Nanobody substitutions against a Chloroflexota response regulator

The target was a two-component system response regulator from Chloroflexota.

Target sequence: MAERLKTILCIDDEPGILDLIELILKREGFNFVGVQGGRGGIAAVREVRPDLVLLDLMMPDVNGWEIYWQMKADVATENIPVIIVTVRAGSMDRVMAQQIAKVDDYVIKPFIPGELVRCIHEVLEQGRTQ

Starting nanobody, numbered sequentially along the chain: QVQLVESGGGLVQAGGSLRLSCAASGSIFSINVMGWYRQAPGKQRELVAAIYGETATNYADSVKGRFTISRDNAKNTVYLQMNSLKPGDTAVYYCNLIDFLVNDFVSYWGQGTQVTVSS

The two are predicted to dock like this:
């Protein structure tokens, strides 16, 4: 069946994490684009126009929440769903995610591959009904 | 340090309008999120509206279509235009600024301004 593959873009400063996520998602039939580090993240999102972004918060060069809000402030990227994938589990991160930003999902590292895939499918399905 | 000064609260009849203002001053490190929260007696503080820079907005469902958040970055001032006010909008309204650091947030709150909507 020749349907267009969904493209998932991941912004994370750890190349091992990017490699792992690439393997998981390619097995599930997704195209994958990895972006190492946060500084080029918003430009990569604009160029690639992915169907979904996986976003780490804890990077040495930029706060991942700032990338999130930059995406929402740009008409070209504001409608691209974002799943946070991070070790950060602080109370203020949860308030930002749930109440202020209302992100599409939040996954704590380390993650089970099946859980990540399930979250991605659920978020992509929600976007189709919106 | 950042200081937030709210103004514009008061008493208004149901169906009326008010405009809140919040001026931010001090050391701000990045483009940031400003917002309005409210707390009615016996209730938890809840988000009303948030804005990043001048364009990215989010609203509580209970105020969509009635309230508009806006921001003048040159004045470091955020506004909340509140139309079609209902008695259920009665609360203390707080201005908030969240500035981003690499691994954390810095969050600042105003002292609040009372909005009372009479039936």
């Amino acid at each position: 069946m020749a349907e267009r593959l969904k493209t998932i873009l991941c912004i994370d400063d750890e190349p091992g994490i990017l490699d792992l996520i690439e393997l998981i998602l390619k097995r599930e039939g997704f195209n994958f684009v990895g972006v190492q580090g946060g500084r080029g993240g918003i430009a990569a999102v604009r160029e690639v126009r992915p169907d979904l972004v996986l976003l780490d918060l804890m990077m040495p060069d930029v706060n991942g929440w700032e990338i999130y809000w930059q995406m929402k402030a740009d008409v070209a990227t504001e409608n691209i769903p974002v799943i946070i994938v991070t070790v950060r589990a602080g109370s203020m991160d949860r308030v930002m995610a749930q109440q202020i930003a209302k992100v599409d999902d939040y996954v704590i590292k380390p993650f089970i591959p099946g859980e990540l895939v399930r979250c991605i499918h659920e978020v992509l399905e929600q976007g189709r009904t919106q | 340090q950042v200081q937030l000064v709210e103004s514009g609260g008061g008493l208004v009849q149901a169906g009326g309008s008010l405009r809140l203002s919040c001026a931010a001053s001090g050391s701000i490190f990045s483009i940031n999120v400003m917002g309005w929260y409210r707390q009615a007696p016996g209730k938890q503080r809840e988000l009303v509206a948030a804005i990043y820079g001048e364009t990215a907005t989010n609203y509580a469902d209970s105020v969509k279509g009635r309230f508009t958040i806006s921001r003048d970055n040159a004045k470091n001032t955020v506004y909340l235009q509140m139309n079609s006010l209902k008695p259920g909008d009665t609360a203390v309204y707080y201005c908030n600024l969240i500035d981003f650091l690499v691994n954390d947030f810095v969050s600042y709150w105003g002292q609040g301004t009372q909005v009372t909507v009479s039936s």

All structures and binding changes described here were predicted by computation, and none was measured.

The first candidate combined p.Ala50Trp, p.Tyr52Trp and p.Phe100Gln. In the binder's CDR2, Ala50 had grazed target Ile100, and Tyr52 had rested on target Trp69 and Gln70. In CDR3, Phe100 had packed against target Asn63, Trp65, Glu66, Trp69 and Met96. Once these substitutions were made, the predicted interaction was severely undermined. No reliable pose emerged. Putting a polar amide into a largely hydrophobic patch was a plausible cause, though either new tryptophan could have contributed.

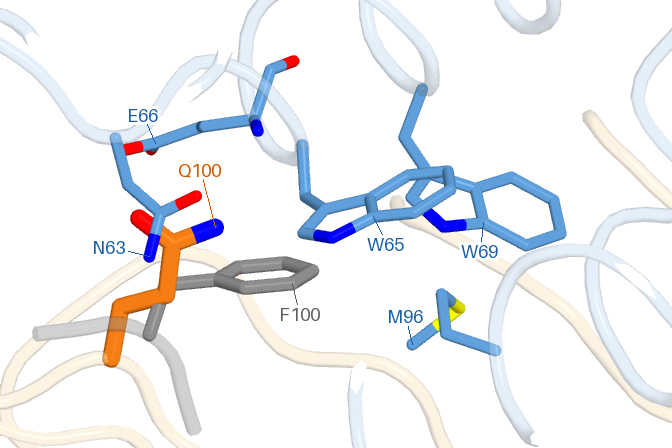
Substitution p.Phe100Gln overlaid on the parent's pose, with the old side chain gray, the new one orange, and target residues including Trp65, Trp69 and Met96 blue. These views use one predicted model apiece and draw its polar contacts as dashes; a bond that most other predictions lack is treated as absent in the text.

The next candidate carried p.Leu101Asp, at a CDR3 residue whose backbone had hydrogen-bonded to target Asn63. Applied to the parent, still the starting design, it was predicted to strongly disfavor binding. The binder could not be placed with confidence. Aspartate has the same backbone groups as leucine, so that bond alone did not explain the result.

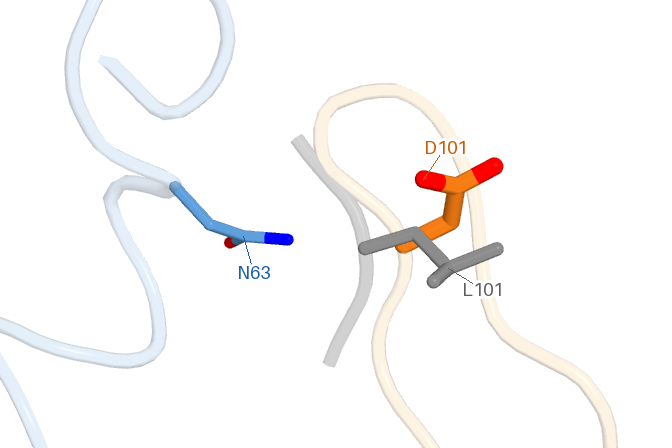
Substitution p.Leu101Asp beside target Asn63.

Substitution p.Phe105Gly removed a CDR3 ring that had lain against target Trp65, Met92, Asp93 and Met96. For this variant, predicted affinity fell far below the parent's. No dependable pose remained, probably because glycine left nothing to cover the target's tryptophan and methionines.

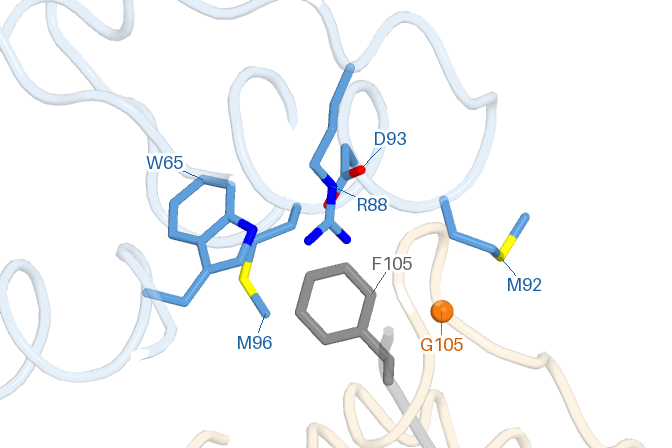
Substitution p.Phe105Gly with target Trp65, Met92, Asp93 and Met96.

Another candidate joined p.Tyr52Leu, p.Phe100Leu and p.Asn103Arg. Both binder rings had touched target Trp69, while binder Asn103 had only brushed target Met58, Met59 and Arg88. The computed outcome was a greatly destabilized complex. With no trustworthy pose, the loss of flat aromatic surfaces could not be separated from the addition of a positive charge near target Arg88.

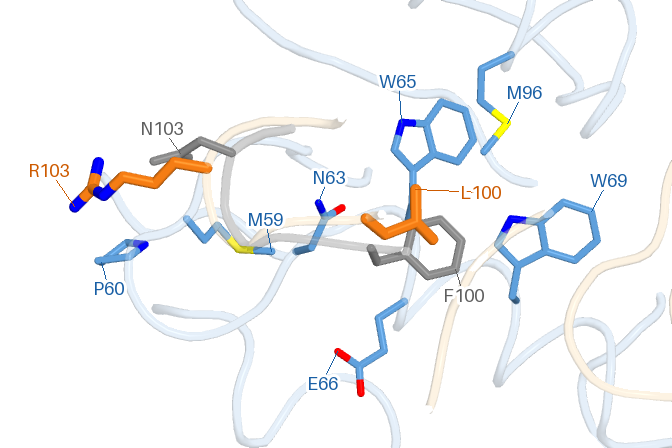
Substitutions p.Phe100Leu and p.Asn103Arg with target Met59, Pro60, Trp65 and Trp69.

The pair p.Tyr52Gln and p.Phe100Leu replaced the same two rings on target Trp69. With both in place, the modelled interaction was badly weakened. The pose was again uncertain. The arginine was thus not needed for such a loss, which suggested that at least one ring mattered.

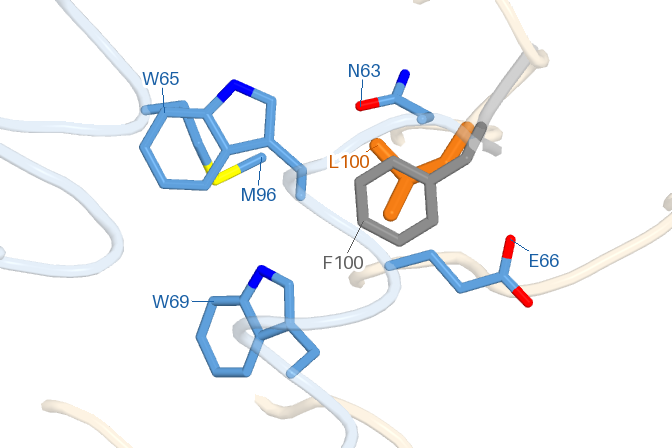
Substitution p.Phe100Leu with target Trp65, Trp69 and Met96.

Substitutions p.Ser30Asn and p.Ala50Tyr changed binder residues that had just reached target Glu66 and Ile100, respectively. Applied to the parent, they were binding-neutral in the prediction and were not kept. Binder Asn30 made no steady contact, but Tyr50 packed against target Ile100. Binder Ile31 also settled against target Glu66, and framework Leu47 against target Gln99 and Ile100. The extra packing apparently brought no net benefit.

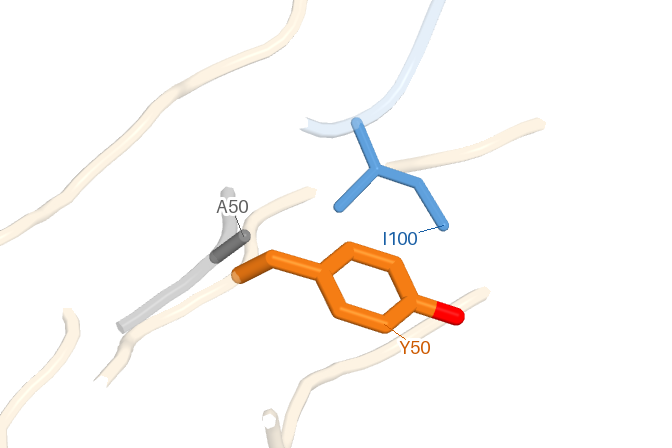
Substitution p.Ala50Tyr beside target Ile100.

Next came p.Val33Ile, p.Thr55Ala and p.Asn58Asp. Binder Val33 had leaned on target Trp69, while Thr55 and Asn58 had hydrogen-bonded to the target backbone at Ala73 and Ile100, respectively. Their predicted effect was sharply reduced target engagement. No convincing pose was found. Alanine and charged aspartate both lack a side-chain hydrogen-bond donor, which may have cost CDR2 its hold, although crowding by isoleucine was also possible.

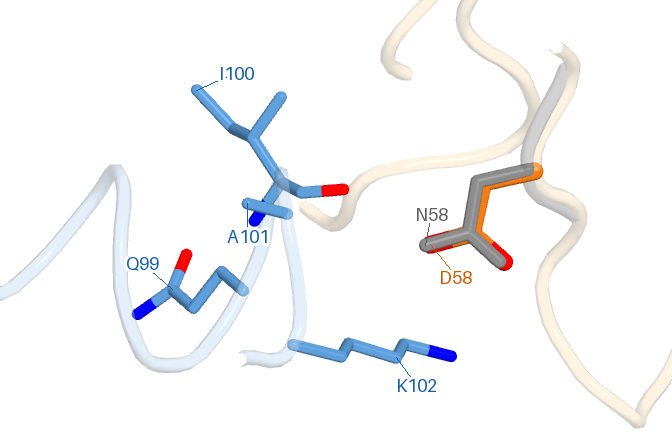
Substitution p.Asn58Asp overlaid on the parent's pose, near target Gln99, Ile100, Ala101 and Lys102.

A CDR3 candidate combined p.Leu101Gly, p.Phe105Pro and p.Val106Ile. The leucine backbone had bonded to target Asn63, the phenylalanine had covered the patch around target Trp65 and Met92, and the valine had lacked a steady partner. Predicted affinity fell relative to the parent. The pose was unresolved, but lost ring packing and altered loop flexibility were both reasonable explanations.

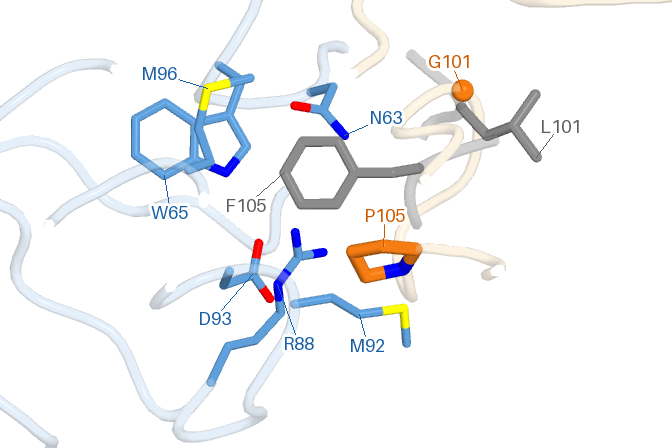
Substitutions p.Phe105Pro and p.Leu101Gly with target Asn63, Trp65, Met92 and Met96.

Substitutions p.Ile31Asn and p.Ser107Asp changed a CDR1 residue that had skimmed target Glu66 and a CDR3 residue with no steady contact. The computed outcome was a more stable complex, and this candidate became the parent. Binder Asn31 lightly touched target Glu66 and Gln70, while binder Asp107 still had no consistent partner. An amide may have suited those polar neighbors better than isoleucine, but the contacts explained little and neither substitution was tested alone.

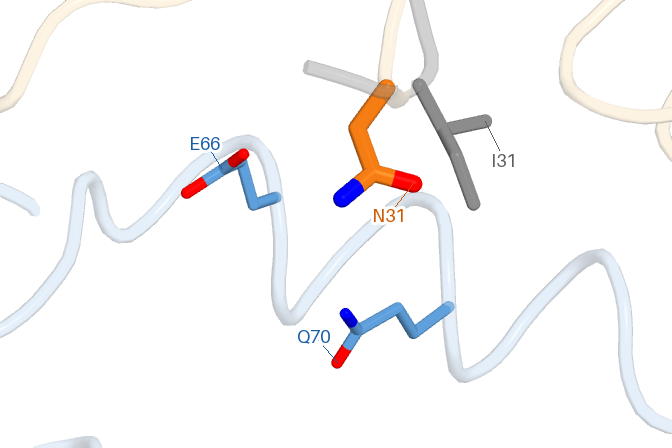
Substitution p.Ile31Asn with target Glu66 and Gln70.

Substitution p.Phe105Met replaced the binder ring that had contacted target Trp65, Met92, Asp93 and Met96. Once it was made, the predicted interaction was strengthened, and it was carried forward. Methionine kept the same partners, and binder Asp107 now packed against target Met92. Unlike glycine or proline, methionine offered a long hydrophobic side chain, and its flexibility probably let it fit this helical surface better than a rigid ring.

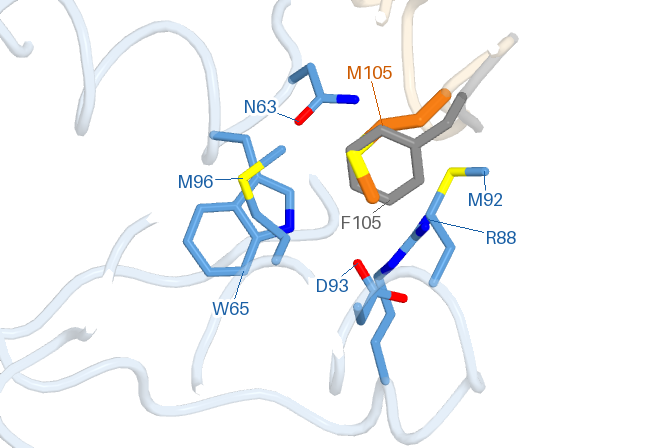
Substitution p.Phe105Met with target Trp65, Met92, Asp93 and Met96.

The following candidate carried p.Asp99Gln, p.Leu101Asp and p.Asp104Gly. Binder Asp99 had made no steady contact, whereas the backbones of Leu101 and Asp104 had both bonded to target Asn63. Applied to the parent, the set was predicted to favor binding, and all three were kept. Binder Asp101 retained its backbone bond, Gly104 only grazed target Asn63, and binder Val102 gained packing against target Asp61 and Val62. Since p.Leu101Asp alone had fared very poorly in the starting design, context evidently mattered. Removing two nearby aspartates may have made a new one tolerable beside the target's acidic Asp61 and Glu66.

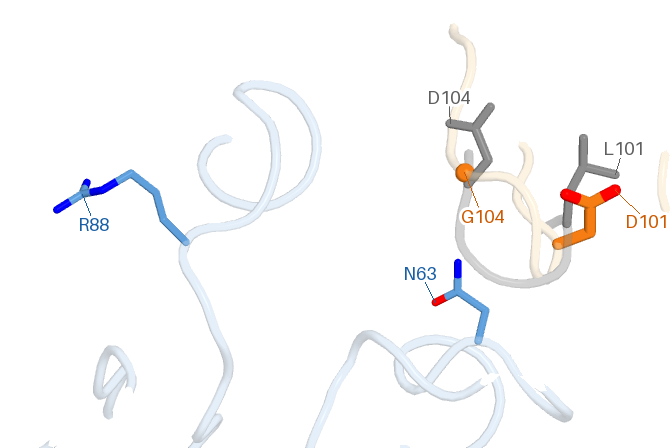
Substitutions p.Leu101Asp and p.Asp104Gly with target Asn63 and Arg88.

Substitutions p.Thr55Ile and p.Asp101Pro altered binder residues that had hydrogen-bonded to the target's Ala73 backbone and to its Asn63, respectively. Their modelled effect was reduced engagement relative to the parent. Isoleucine packed against target Ala73 without the bond, whereas proline kept its backbone bond and binder Gly104 gained one to target Asn63. Binder Val102 shifted from target Asp61 and Val62 to Pro60, and binder Ile98 lost target Met92. Either the missing hydroxyl or the rearranged CDR3 could have been responsible.

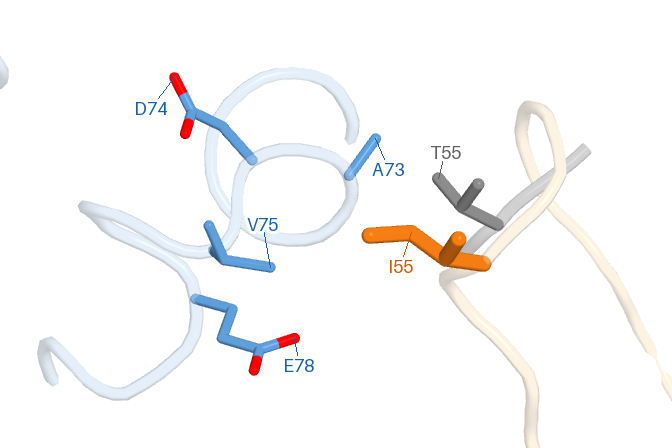
Substitution p.Thr55Ile with target Ala73, Asp74, Val75 and Glu78.

Substitution p.Asn58Asp was then made alone. In this parent, the asparagine had hydrogen-bonded to the target backbone at Ile100 and Ala101. The variant's predicted affinity fell steeply. No reliable pose was obtained. Because the side chains are nearly the same size, the likely cause was chemical: an amide can donate hydrogen bonds to carbonyls at a helix end, whereas a carboxylate repels them.

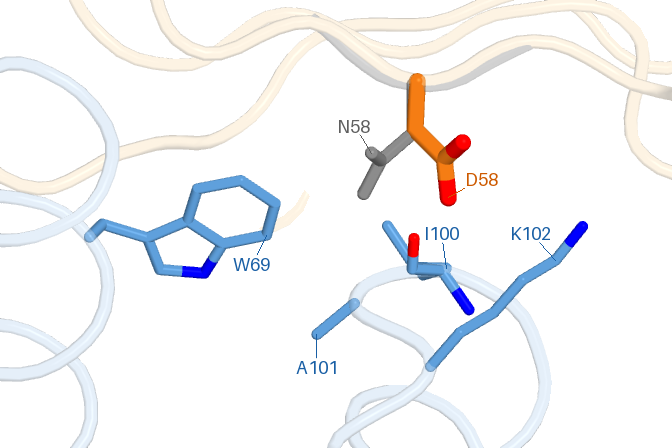
Substitution p.Asn58Asp overlaid on the parent's pose, near target Trp69, Ile100, Ala101 and Lys102.

Another candidate paired p.Phe100Met with p.Val106Ile. The ring had spanned target Asn63, Trp65, Glu66, Trp69 and Met96, and the valine had brushed target Met92. The predicted outcome was a destabilized complex. Binder Met100 held on to target Trp65, Glu66 and Trp69 only, and binder Ile106 made no steady contact. Methionine seemed to cover this site less completely than the ring.

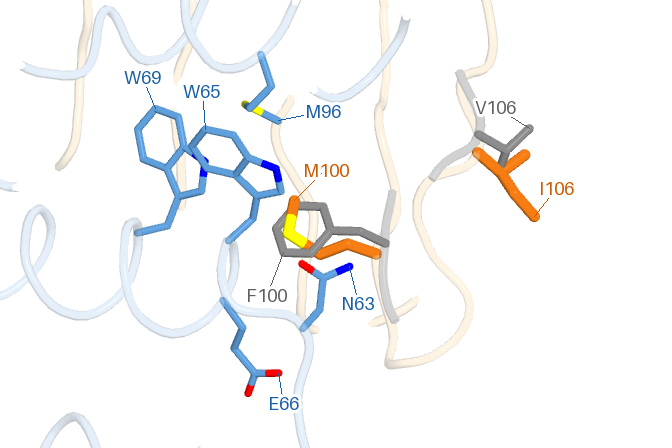
Substitutions p.Phe100Met and p.Val106Ile with target Trp65, Glu66, Trp69 and Met96.

Substitutions p.Asn31His, p.Asn58Phe and p.Phe100Glu came together. Binder Asn31 had by now formed a hydrogen bond and packing with target Glu66, binder Asn58 had held the target backbone, and Phe100 had covered the target's tryptophan pair. Once all were changed, the computed interaction was severely undermined. No credible pose remained. Lost hydrogen bonds and a negative charge facing hydrophobic residues and target Glu66 were plausible contributors.

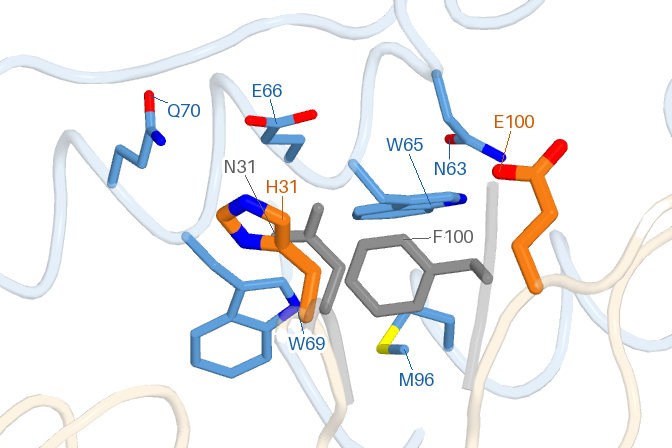
Substitutions p.Phe100Glu and p.Asn31His overlaid on the parent's pose, near target Trp65, Glu66, Trp69 and Gln70.

The pair p.Val33Tyr and p.Phe100Tyr enlarged binder residues that had both contacted target Trp69 and Met96. Applied to the parent, it was predicted to strongly disfavor binding. The binder's placement was uncertain. Their shared site may have lacked room for another ring or for buried hydroxyls, though neither tyrosine could be blamed individually.

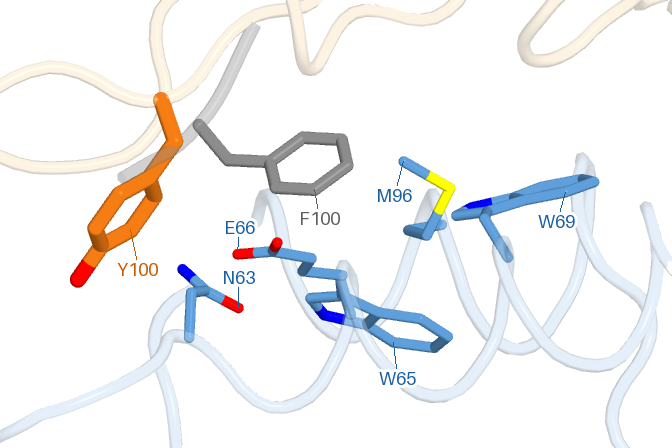
Substitution p.Phe100Tyr overlaid on the parent's pose, near target Trp65, Trp69 and Met96.

Substitution p.Asn31Gln lengthened the binder side chain that had bonded to and packed against target Glu66. Predicted engagement was comparable to that of the parent, which was retained. Glutamine kept the packing without the hydrogen bond, and binder Asn58 lost its bond to target Ala101. Neither bond therefore appeared essential.

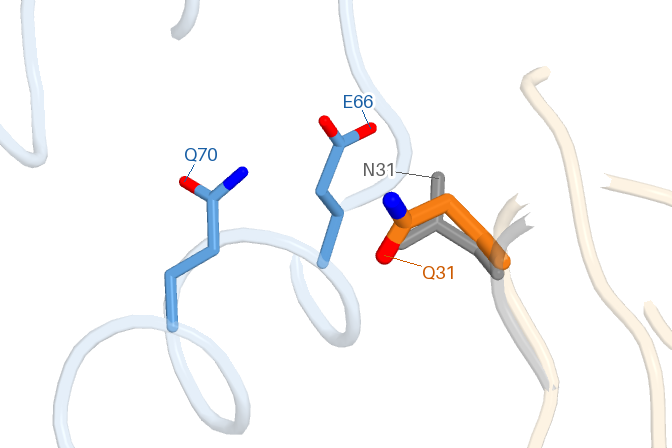
Substitution p.Asn31Gln with target Glu66 and Gln70.

Substitutions p.Phe100Met and p.Gly104Thr replaced the binder ring on the target's tryptophan patch and a glycine that had grazed target Asn63. For this variant, predicted affinity fell relative to the parent. Methionine packed only against target Trp65 and Trp69, and threonine scarcely reached target Asn63 and Arg88. Reduced coverage at binder position 100 was again the likely cause, although that methionine was never tested alone.

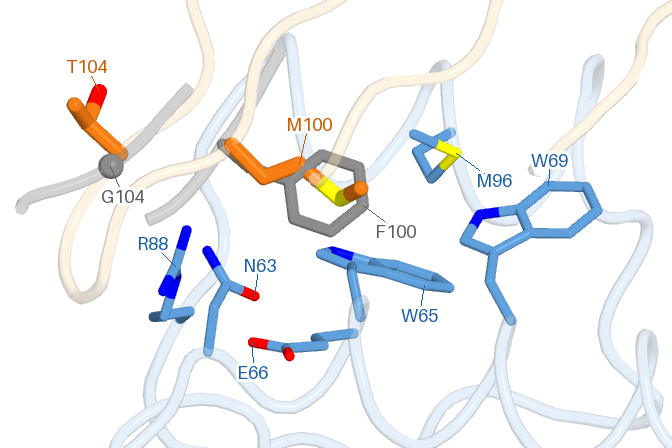
Substitutions p.Phe100Met and p.Gly104Thr with target Asn63, Trp65, Trp69 and Arg88.

The best design overall carried p.Ile31Asn, p.Asp99Gln, p.Leu101Asp, p.Asp104Gly, p.Phe105Met and p.Ser107Asp. Its predicted binding was far better than the starting design's, and its interface was modelled with moderate confidence.

Final sequence: QVQLVESGGGLVQAGGSLRLSCAASGSIFSNNVMGWYRQAPGKQRELVAAIYGETATNYADSVKGRFTISRDNAKNTVYLQMNSLKPGDTAVYYCNLIQFDVNGMVDYWGQGTQVTVSS

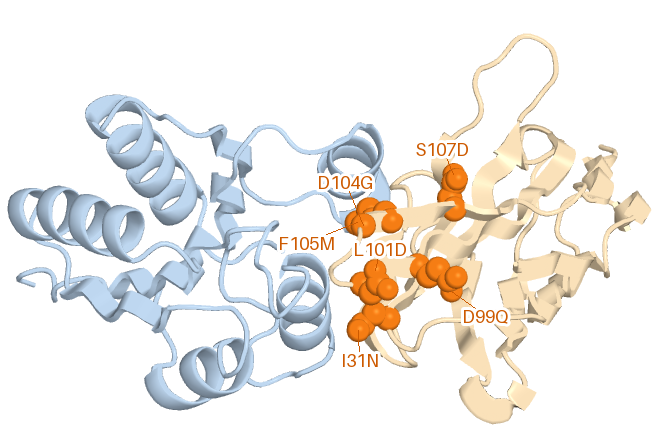
The whole final complex, with the target pale blue, the binder pale orange, and side chains that differ from the start as orange spheres.

The predictions favored a binder that covered the target's helical patch of Trp65, Trp69, Met92 and Met96 with well-fitted hydrophobic side chains. On the binder, that meant phenylalanine at 100 and methionine at 105, supported by Val33, Tyr52, Ala56 and Ile98. Every candidate that replaced Phe100 fared worse, though each also carried other substitutions. Around this core, the predictions favored neutral hydrogen-bonding side chains facing the target backbone, most clearly binder Asn58 and more tentatively Thr55, along with a CDR3 backbone able to reach target Asn63. Either amide served at binder position 31.

The predictions argued against aspartate at binder position 58 and glycine at 105. Less directly, they argued against added bulk at 33, replacing Tyr52, and polar or smaller side chains at 100. Aspartate at 101 was favored only in a later parent and alongside removal of the aspartates at 99 and 104, which suggested that the loop's charges were best chosen together.